Target, a DUF4142 domain-containing protein from Paraburkholderia fungorum: MSSATEIDSGKLAMSNSKDDDGRSFARQMIDDHARLSSELKAALPSTVKVPENSPDRAVLESHCPLKGKQFDEAYIAKVGLQGRKEALAAFQREAADGQVPQIREAAAKALPTIQHHYQMVQDLARKKRVSE

Starting design, an 81-residue minibinder: SIYDIVEDLLKRLIKKHNKRFKKAKEEGEENELEAKEEIIDELVDEIMEEVEEELGDEFSEGELIILKSLLRFLMYFIIFA

Backbone model:
Amino acid sequence: MSSATEIDSGKLAMSNSKDDDGRSFARQMIDDHARLSSELKAALPSTVKVPENSPDRAVLESHCPLKGKQFDEAYIAKVGLQGRKEALAAFQREAADGQVPQIREAAAKALPTIQHHYQMVQDLARKKRVSE
Amino acid sequence: SIYDIVEDLLKRLIKKHNKRFKKAKEEGEENELEAKEEIIDELVDEIMEEVEEELGDEFSEGELIILKSLLRFLMYFIIFA
Repeated sequence: MSSATEIDSGKLAMSNSKDDDGRSFARQMIDDHARLSSELKAALPSTVKVPENSPDRAVLESHCPLKGKQFDEAYIAKVGLQGRKEALAAFQREAADGQVPQIREAAAKALPTIQHHYQMVQDLARKKRVSE
Repeated sequence: SIYDIVEDLLKRLIKKHNKRFKKAKEEGEENELEAKEEIIDELVDEIMEEVEEELGDEFSEGELIILKSLLRFLMYFIIFA
């Protein structure tokens, strides 16, 4: 699942979810991604532009018609639990395996935010009785 | 500088990654994380071969190592973060 999919799914959650906790998680994910992107850009030469990814249309199309509890369950399981678990594992690997020290450090700096997201969505999933 | 070509290379990598991942899912891939990581690594290797062939005289070995590492990291950020 790509980060653009995470962001667009979060925007969909703000529209389709009636659950305050789900919308709060989505808002936090969107805000934190914006902060991480800003920090990344500040650490790179100004000529480096990072393009946006296209969202995964299959994920968005499967979630778009869902409302209320059905949307919350699908969003928490796919975007939340699976997506944040994948992000955590991928950044842990990059922080451990990178050849260039400054790039390893950049990956490591993102880890606390990603781990926090995963803990938040794990707590949310328990509260809503959702599993992967 | 190597930084001047990063955006174009990333646009190409993203497009190819999403196409290969979509095909892998259609063919029944069960481990999405592994598939995404493998596709990133393969595509970065492929694009670096093109860069070395087409522009290898323009950049030092050190610059090419940095470029490869930067492309791989930015792809991880784009795909996962």

The binder's third helix lay along a largely hydrophobic site, with F73, F77 and F80 against a surface that included target L36, L40, A87, F91 and I103. On one side, helix 1 followed a target loop from P45 to N53. On the other, helix 2 faced the charged target residues K78, E86 and R93. Below, target residues are always labelled as such, and all others belong to the binder.

Every structure here was modelled, and each replacement's effect was judged from the computed interface, with nothing measured experimentally.

## Design 1: K36E and F77E

Combining K36E in helix 2 with F77E in helix 3 gave a large predicted loss against the starting design. K36 had formed a salt bridge with target E86, while F77 had nestled among target L36, S37, L40 and F91. The new design could not be placed reliably. Repulsion from target E86 and burial of a charge in a greasy pocket were both plausible causes, and neither replacement was kept.

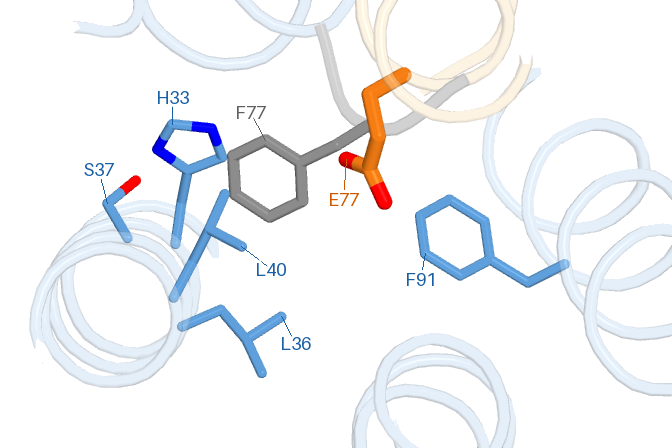
F77E overlaid on the earlier pose near target L36, L40 and F91, with the old side chain gray, the new one orange and target residues blue. Only one of the repeated predictions is pictured each time, with dashes for its possible hydrogen bonds; some don't hold up in repeat predictions, and the text doesn't count them.

## Design 2: F73Y and A81L

F73Y in helix 3 and A81L at the C-terminus were together predicted to strengthen binding. Y73 retained target L40, I103, A106 and A107 as neighbours and traded target E94 for F91. Where A81 had reached only target F91, the longer leucine also met target H33, L36 and I114, and its backbone hydrogen-bonded to target S3 and H33. Fuller coverage of the site may have helped, though the credit could not be divided. This design became the current lead.

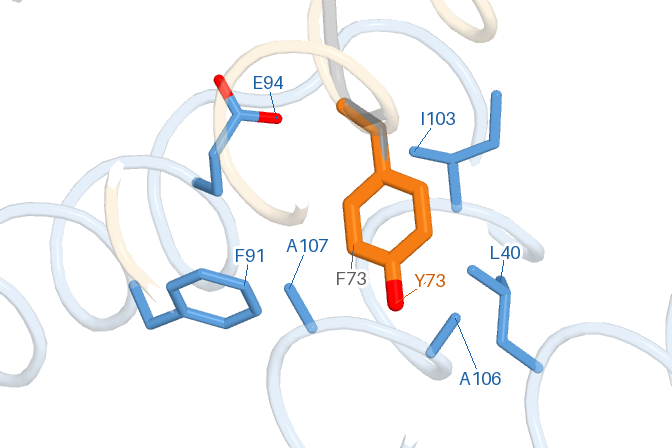
F73Y among target L40, F91, E94, I103, A106 and A107.

## Design 3: R72E and F77Y

A large predicted loss followed R72E and F77Y, both in helix 3, and the pair was dropped. R72 had paired with target E94, despite lying near the positive target R93, and glutamate could not preserve that salt bridge. Tyrosine added a hydroxyl to the ring that had rested against target L36, L40 and F91, perhaps where there was no room or partner for it. No dependable pose emerged to separate these explanations.

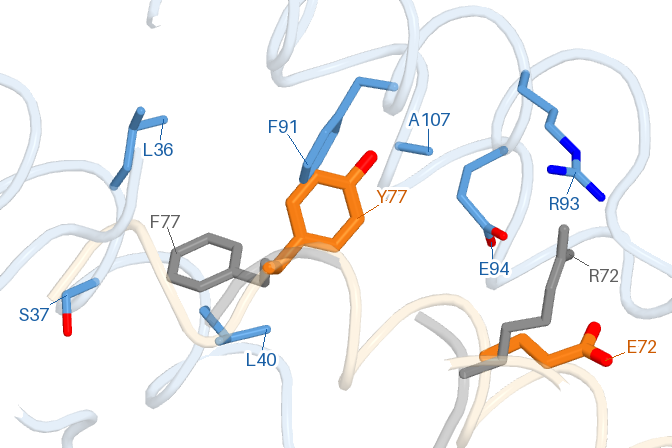
R72E and F77Y overlaid on the earlier pose, with target L36, L40, F91, R93 and E94.

## Design 4: Y76K

Y76K, in helix 3, produced a predicted gain and joined the current lead. The tyrosine had lain against target A90 and E94 and hydrogen-bonded to target R93. Lysine kept that packing, reached target F91, and added a salt bridge to target E94 and a hydrogen bond to the backbone of target A90. Its flexible stem and charged tip seemed to suit this boundary between nonpolar and acidic surface, even though D41 lost its bridge to target R93.

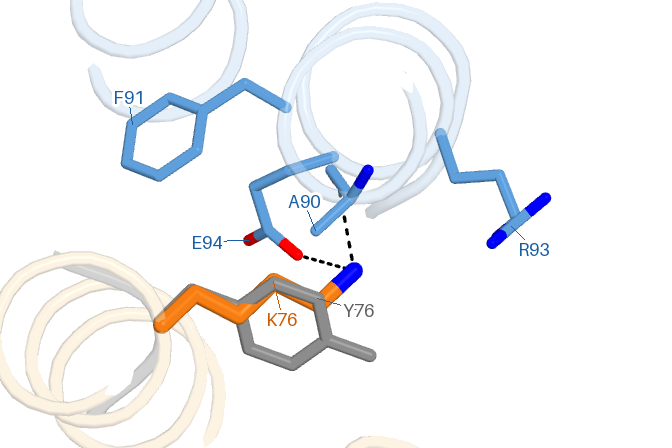
Y76K beside target A90, F91, R93 and E94.

## Design 5: V6I

Predicted binding was essentially unchanged by V6I in helix 1, so the current lead stood. Valine had rested on target V48, whereas isoleucine only grazed it. Elsewhere, L70 gained contact with target I103. The extra carbon apparently found nothing useful to fill.

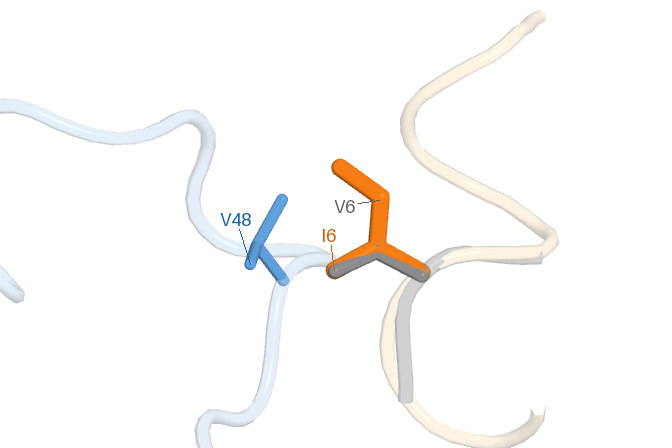
V6I next to target V48.

## Design 6: L10Y and K25R

The helix 1 replacements L10Y and K25R were predicted to weaken binding sharply and were discarded. L10 had touched target V50 and P51, but tyrosine kept only the proline. Y3, V6 and K11 also lost contacts with the target loop, suggesting that the bulky ring disturbed the fit. Unlike K25, which had sat near the similarly charged target K78, R25 made no stable contact. Its share of the loss was unknown.

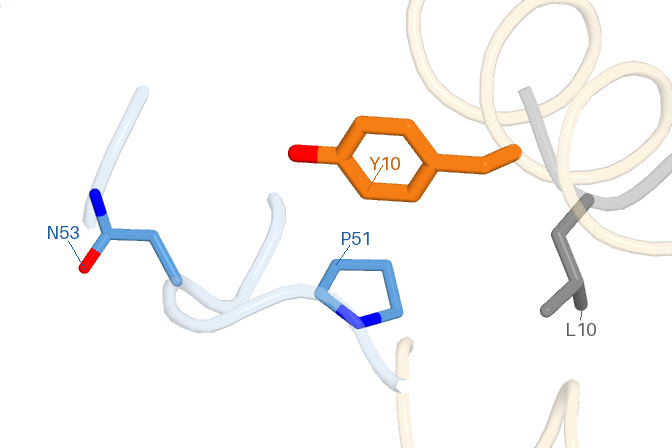
L10Y near target P51 and N53, with the old binder overlaid on the new pose.

## Design 7: I14N

I14N, also in helix 1, brought a predicted loss and was not kept. Isoleucine had covered target P51 and N53, while asparagine merely brushed the latter. A proline ring offers a nonpolar face that probably favored the branched hydrocarbon over an amide. New contacts elsewhere, including a salt bridge from E34 to target R93, did not compensate.

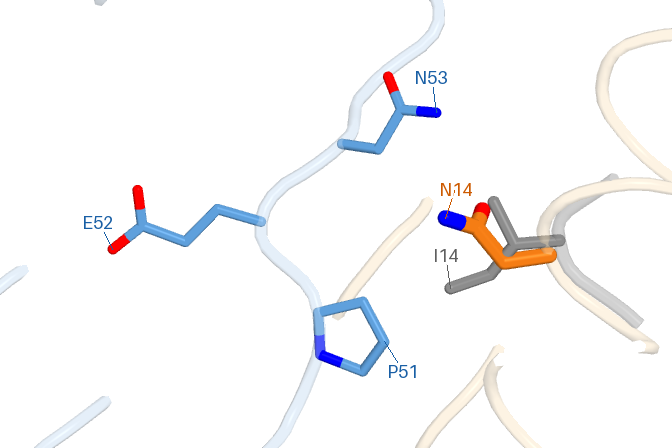
I14N alongside target P51, E52 and N53.

## Design 8: K36N and S69W

With K36N in helix 2 and S69W in helix 3, the predicted loss was large, and the current lead stayed. The whole binder shifted: S69 had sat against target V100, but W69 landed on target E86 and A90. The salt bridges from K36 to target E86 and from E32 to target K78 disappeared. Tryptophan may have been too large for the original seat, and removing lysine may have loosened helix 2.

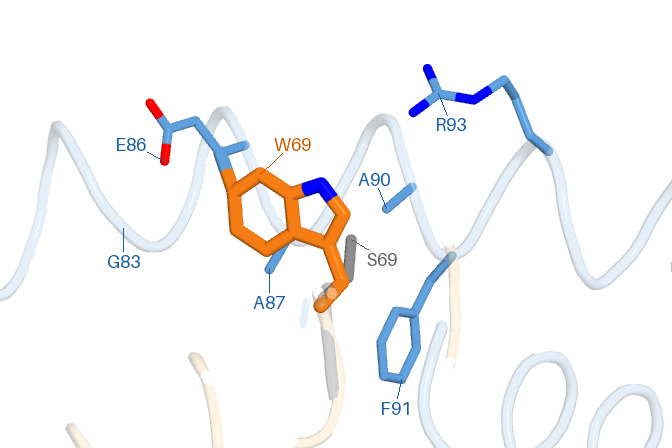
S69W near target E86 and A90, with the old binder overlaid on the new pose.

## Design 9: E7Q and E37W

E7Q in helix 1 and E37W in helix 2 were predicted to weaken binding greatly, and neither was retained. Position 7 still touched target K49. W37 lay against target A90 and R93 but could not reproduce glutamate's salt bridge to the arginine. Meanwhile, Y73 lost target L40 and K76 lost its hydrogen bond to target A90, hinting that the indole unsettled the neighbouring helix.

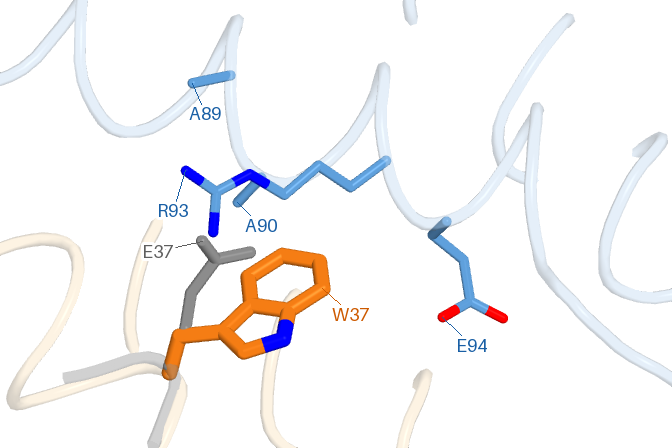
E37W with target A89, A90, R93 and E94.

## Design 10: L81S

L81S made little difference to predicted binding, and leucine remained in the current lead. L81 had contacted target F91 and I114, whereas serine kept only the phenylalanine. A large hydrophobic side chain therefore seemed dispensable at the terminus, a reason not to credit the gain in design 2 to leucine's packing alone.

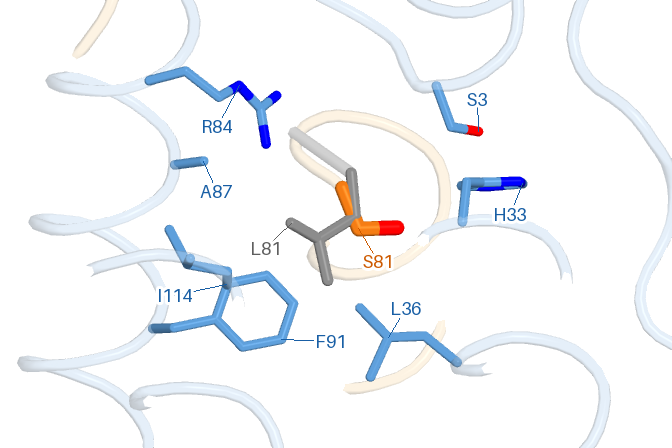
L81S near target S3, H33, F91 and I114.

## Design 11: E38K and K76A

Pairing E38K in helix 2 with K76A in helix 3 yielded a predicted gain, and both entered the current lead. Position 38 had no lasting target contact before or after. A76 still touched target E94 but gave up lysine's salt bridge and hydrogen bond. Nearby, D41 recovered its bridge to target R93, and E37 packed against the same arginine. Alanine may have made room for this arrangement, or the charge reversal may have acted indirectly; the contacts did not settle it.

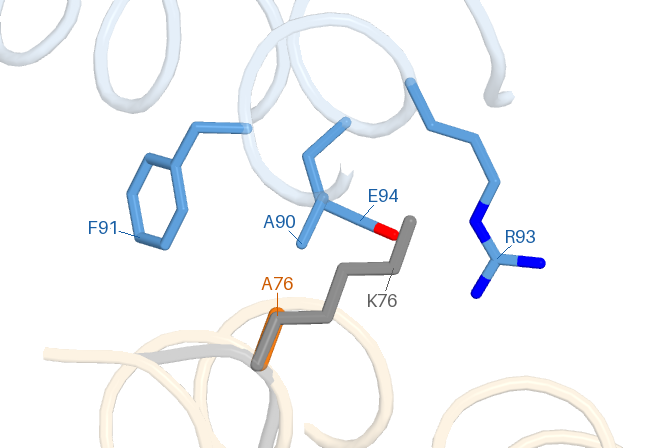
K76A beside target A90, F91, R93 and E94.

## Design 12: D41N

On its own, D41N in helix 2 was predicted to weaken binding, so aspartate stayed. The salt bridge to target R93 vanished, and asparagine found no steady partner. Because the two side chains are almost the same size, the comparison pointed to the negative charge as the useful feature.

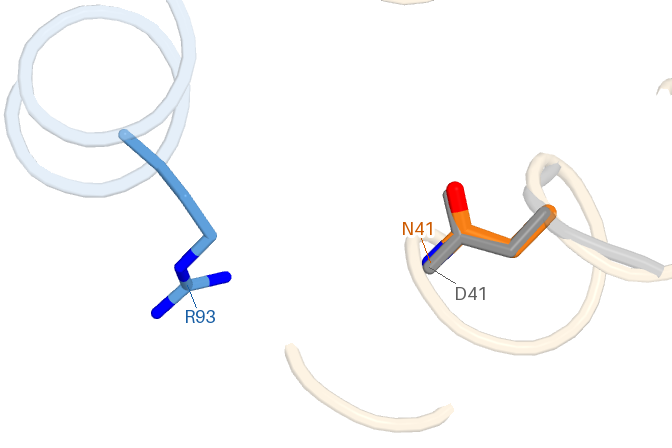
D41N and target R93.

## Design 13: L70N

The helix 3 replacement L70N was roughly neutral for predicted binding and was not adopted. Leucine had leaned on target I103, while asparagine only skimmed target L44 and I103. Y73 gained a hydrogen bond to the backbone of target L40, and F77 reached target V50. Either these adjustments compensated or the leucine had contributed little.

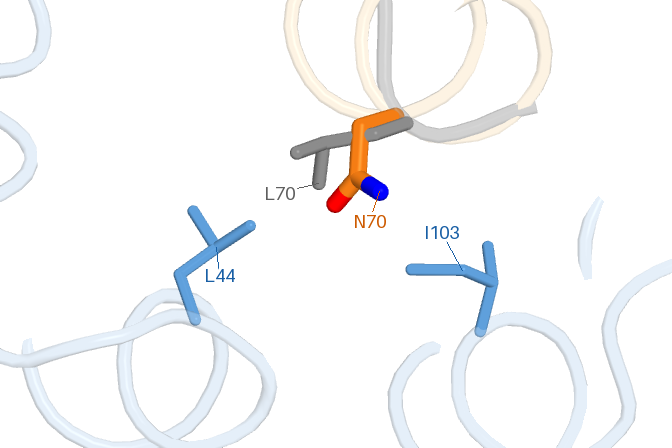
L70N near target L44 and I103.

## Design 14: L33Y and I66L

Predicted binding held about level with L33Y in helix 2 and I66L in helix 3, leaving the current lead in place. Y33 kept leucine's contact with target E86, spread onto target A89 and A90, and hydrogen-bonded to the backbone of target A89. L66 settled on target V100, which isoleucine had scarcely reached. These added contacts, perhaps too peripheral to matter, brought no evident benefit.

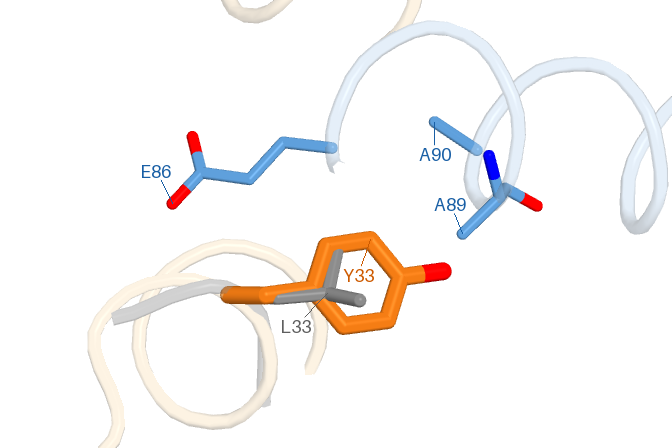
L33Y with target E86, A89 and A90.

## Design 15: L33F

L33F gave neither a clear predicted gain nor a loss and was not carried forward. Like tyrosine, phenylalanine extended from target E86 onto target A89 and A90. With or without a hydroxyl, an aromatic ring appeared acceptable here but no better than leucine.

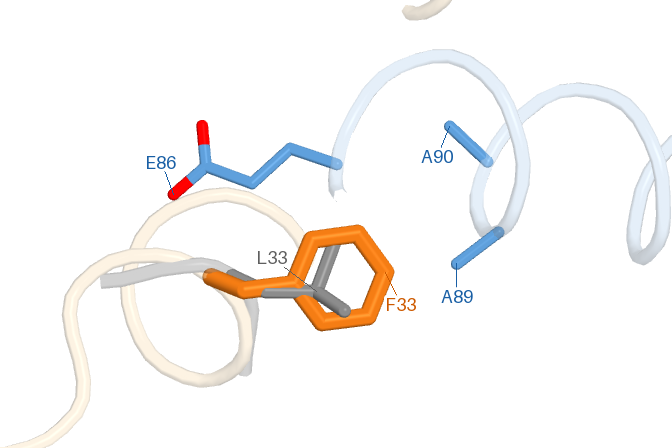
L33F with target E86, A89 and A90.

## Design 16: L33A and Y73F

L33A and the reversion Y73F caused a large predicted loss, and both were set aside. A33 still touched target E86. F73 kept most of tyrosine's neighbours, exchanging target A106 for E94, while A76 lost its contact with that glutamate. Such modest changes did not explain the size of the loss. Leucine's bulk, tyrosine's hydroxyl or both may have mattered.

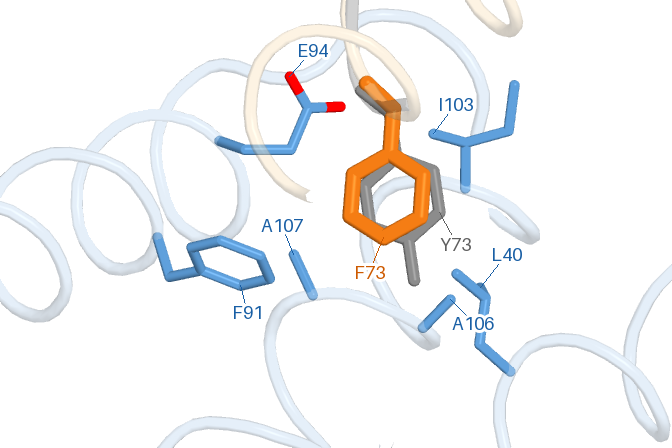
Y73F among target L40, F91, E94, I103, A106 and A107.

## Design 17: E37F

E37F in helix 2 left predicted binding about the same, and the current lead kept its glutamate. Phenylalanine gave up the salt bridge to target R93 but lay against target A89, A90 and R93. Packing on the alanines and the long arginine side chain may have offset the missing charge. This suggested that losing that bridge was not the whole explanation for design 9.

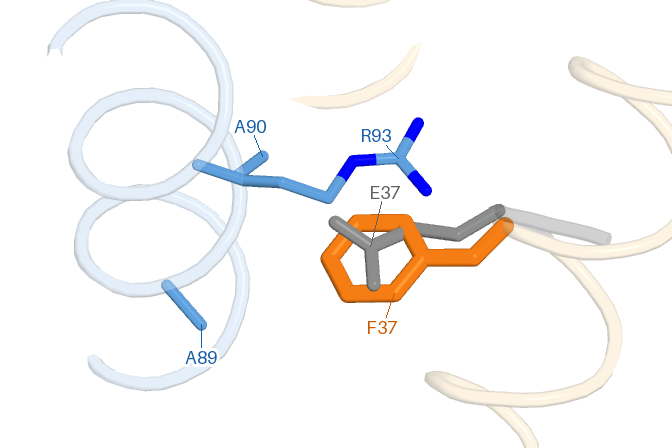
E37F beside target A89, A90 and R93.

## Design 18: Y3W and L74R

Y3W in helix 1 and L74R in helix 3 were predicted to weaken binding severely and were rejected. W3 preserved tyrosine's contacts with target P45 and V48. R74, however, lost leucine's contact with target L40 and hardly reached target L44 and V50, while I14 and I78 both parted from target N53. A long, charged residue on the hydrophobic face was the likelier cause, although it was never tested alone.

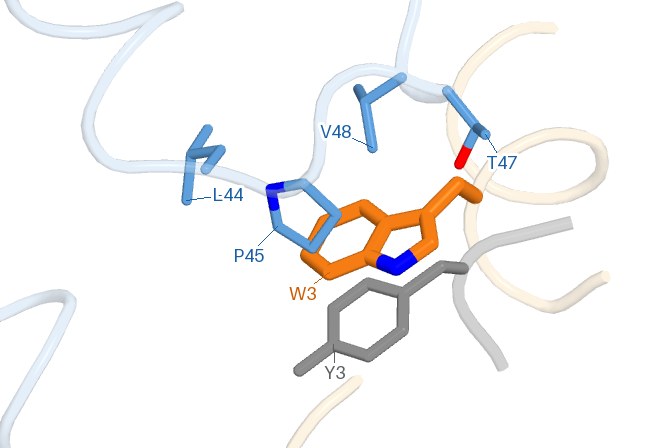
Y3W near target L44, P45, T47 and V48.

## What the predictions favored

The best overall was design 11: SIYDIVEDLLKRLIKKHNKRFKKAKEEGEENELEAKEKIIDELVDEIMEEVEEELGDEFSEGELIILKSLLRYLMAFIIFL

It carried E38K, F73Y, Y76A and A81L relative to the start, with a large predicted gain in binding and a confidently modelled interface.

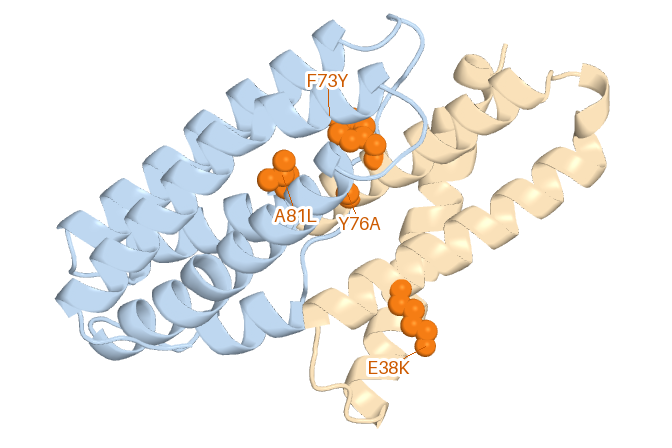
The final complex, with the target pale blue, the binder pale orange and side chains that differ from the start as orange spheres.

The predictions favored an aromatic and aliphatic face on helix 3, with Y73, L74 and F77 gathered around target L40 and F80 over target A87 and A90. Along the target loop they favored the aliphatic L10 and I14 against target P51. On the charged flank, the clearest preference was for an acid at position 41 opposite target R93, while E32 and K36 supplied complementary charges for target K78 and E86. At position 76, lysine outperformed tyrosine, and alanine did better still when accompanied by K38.

There was latitude for isoleucine at 6, an aromatic ring at 33, phenylalanine at 37, asparagine at 70 and serine at 81. The predictions argued directly against asparagine at 14 or 41. On the less certain evidence of paired replacements, they also discouraged added charge or polarity at 74 and 77, bulky rings at 10 and 69, tryptophan at 37, removal of K36 or R72, and shrinking L33 while removing the hydroxyl of Y73.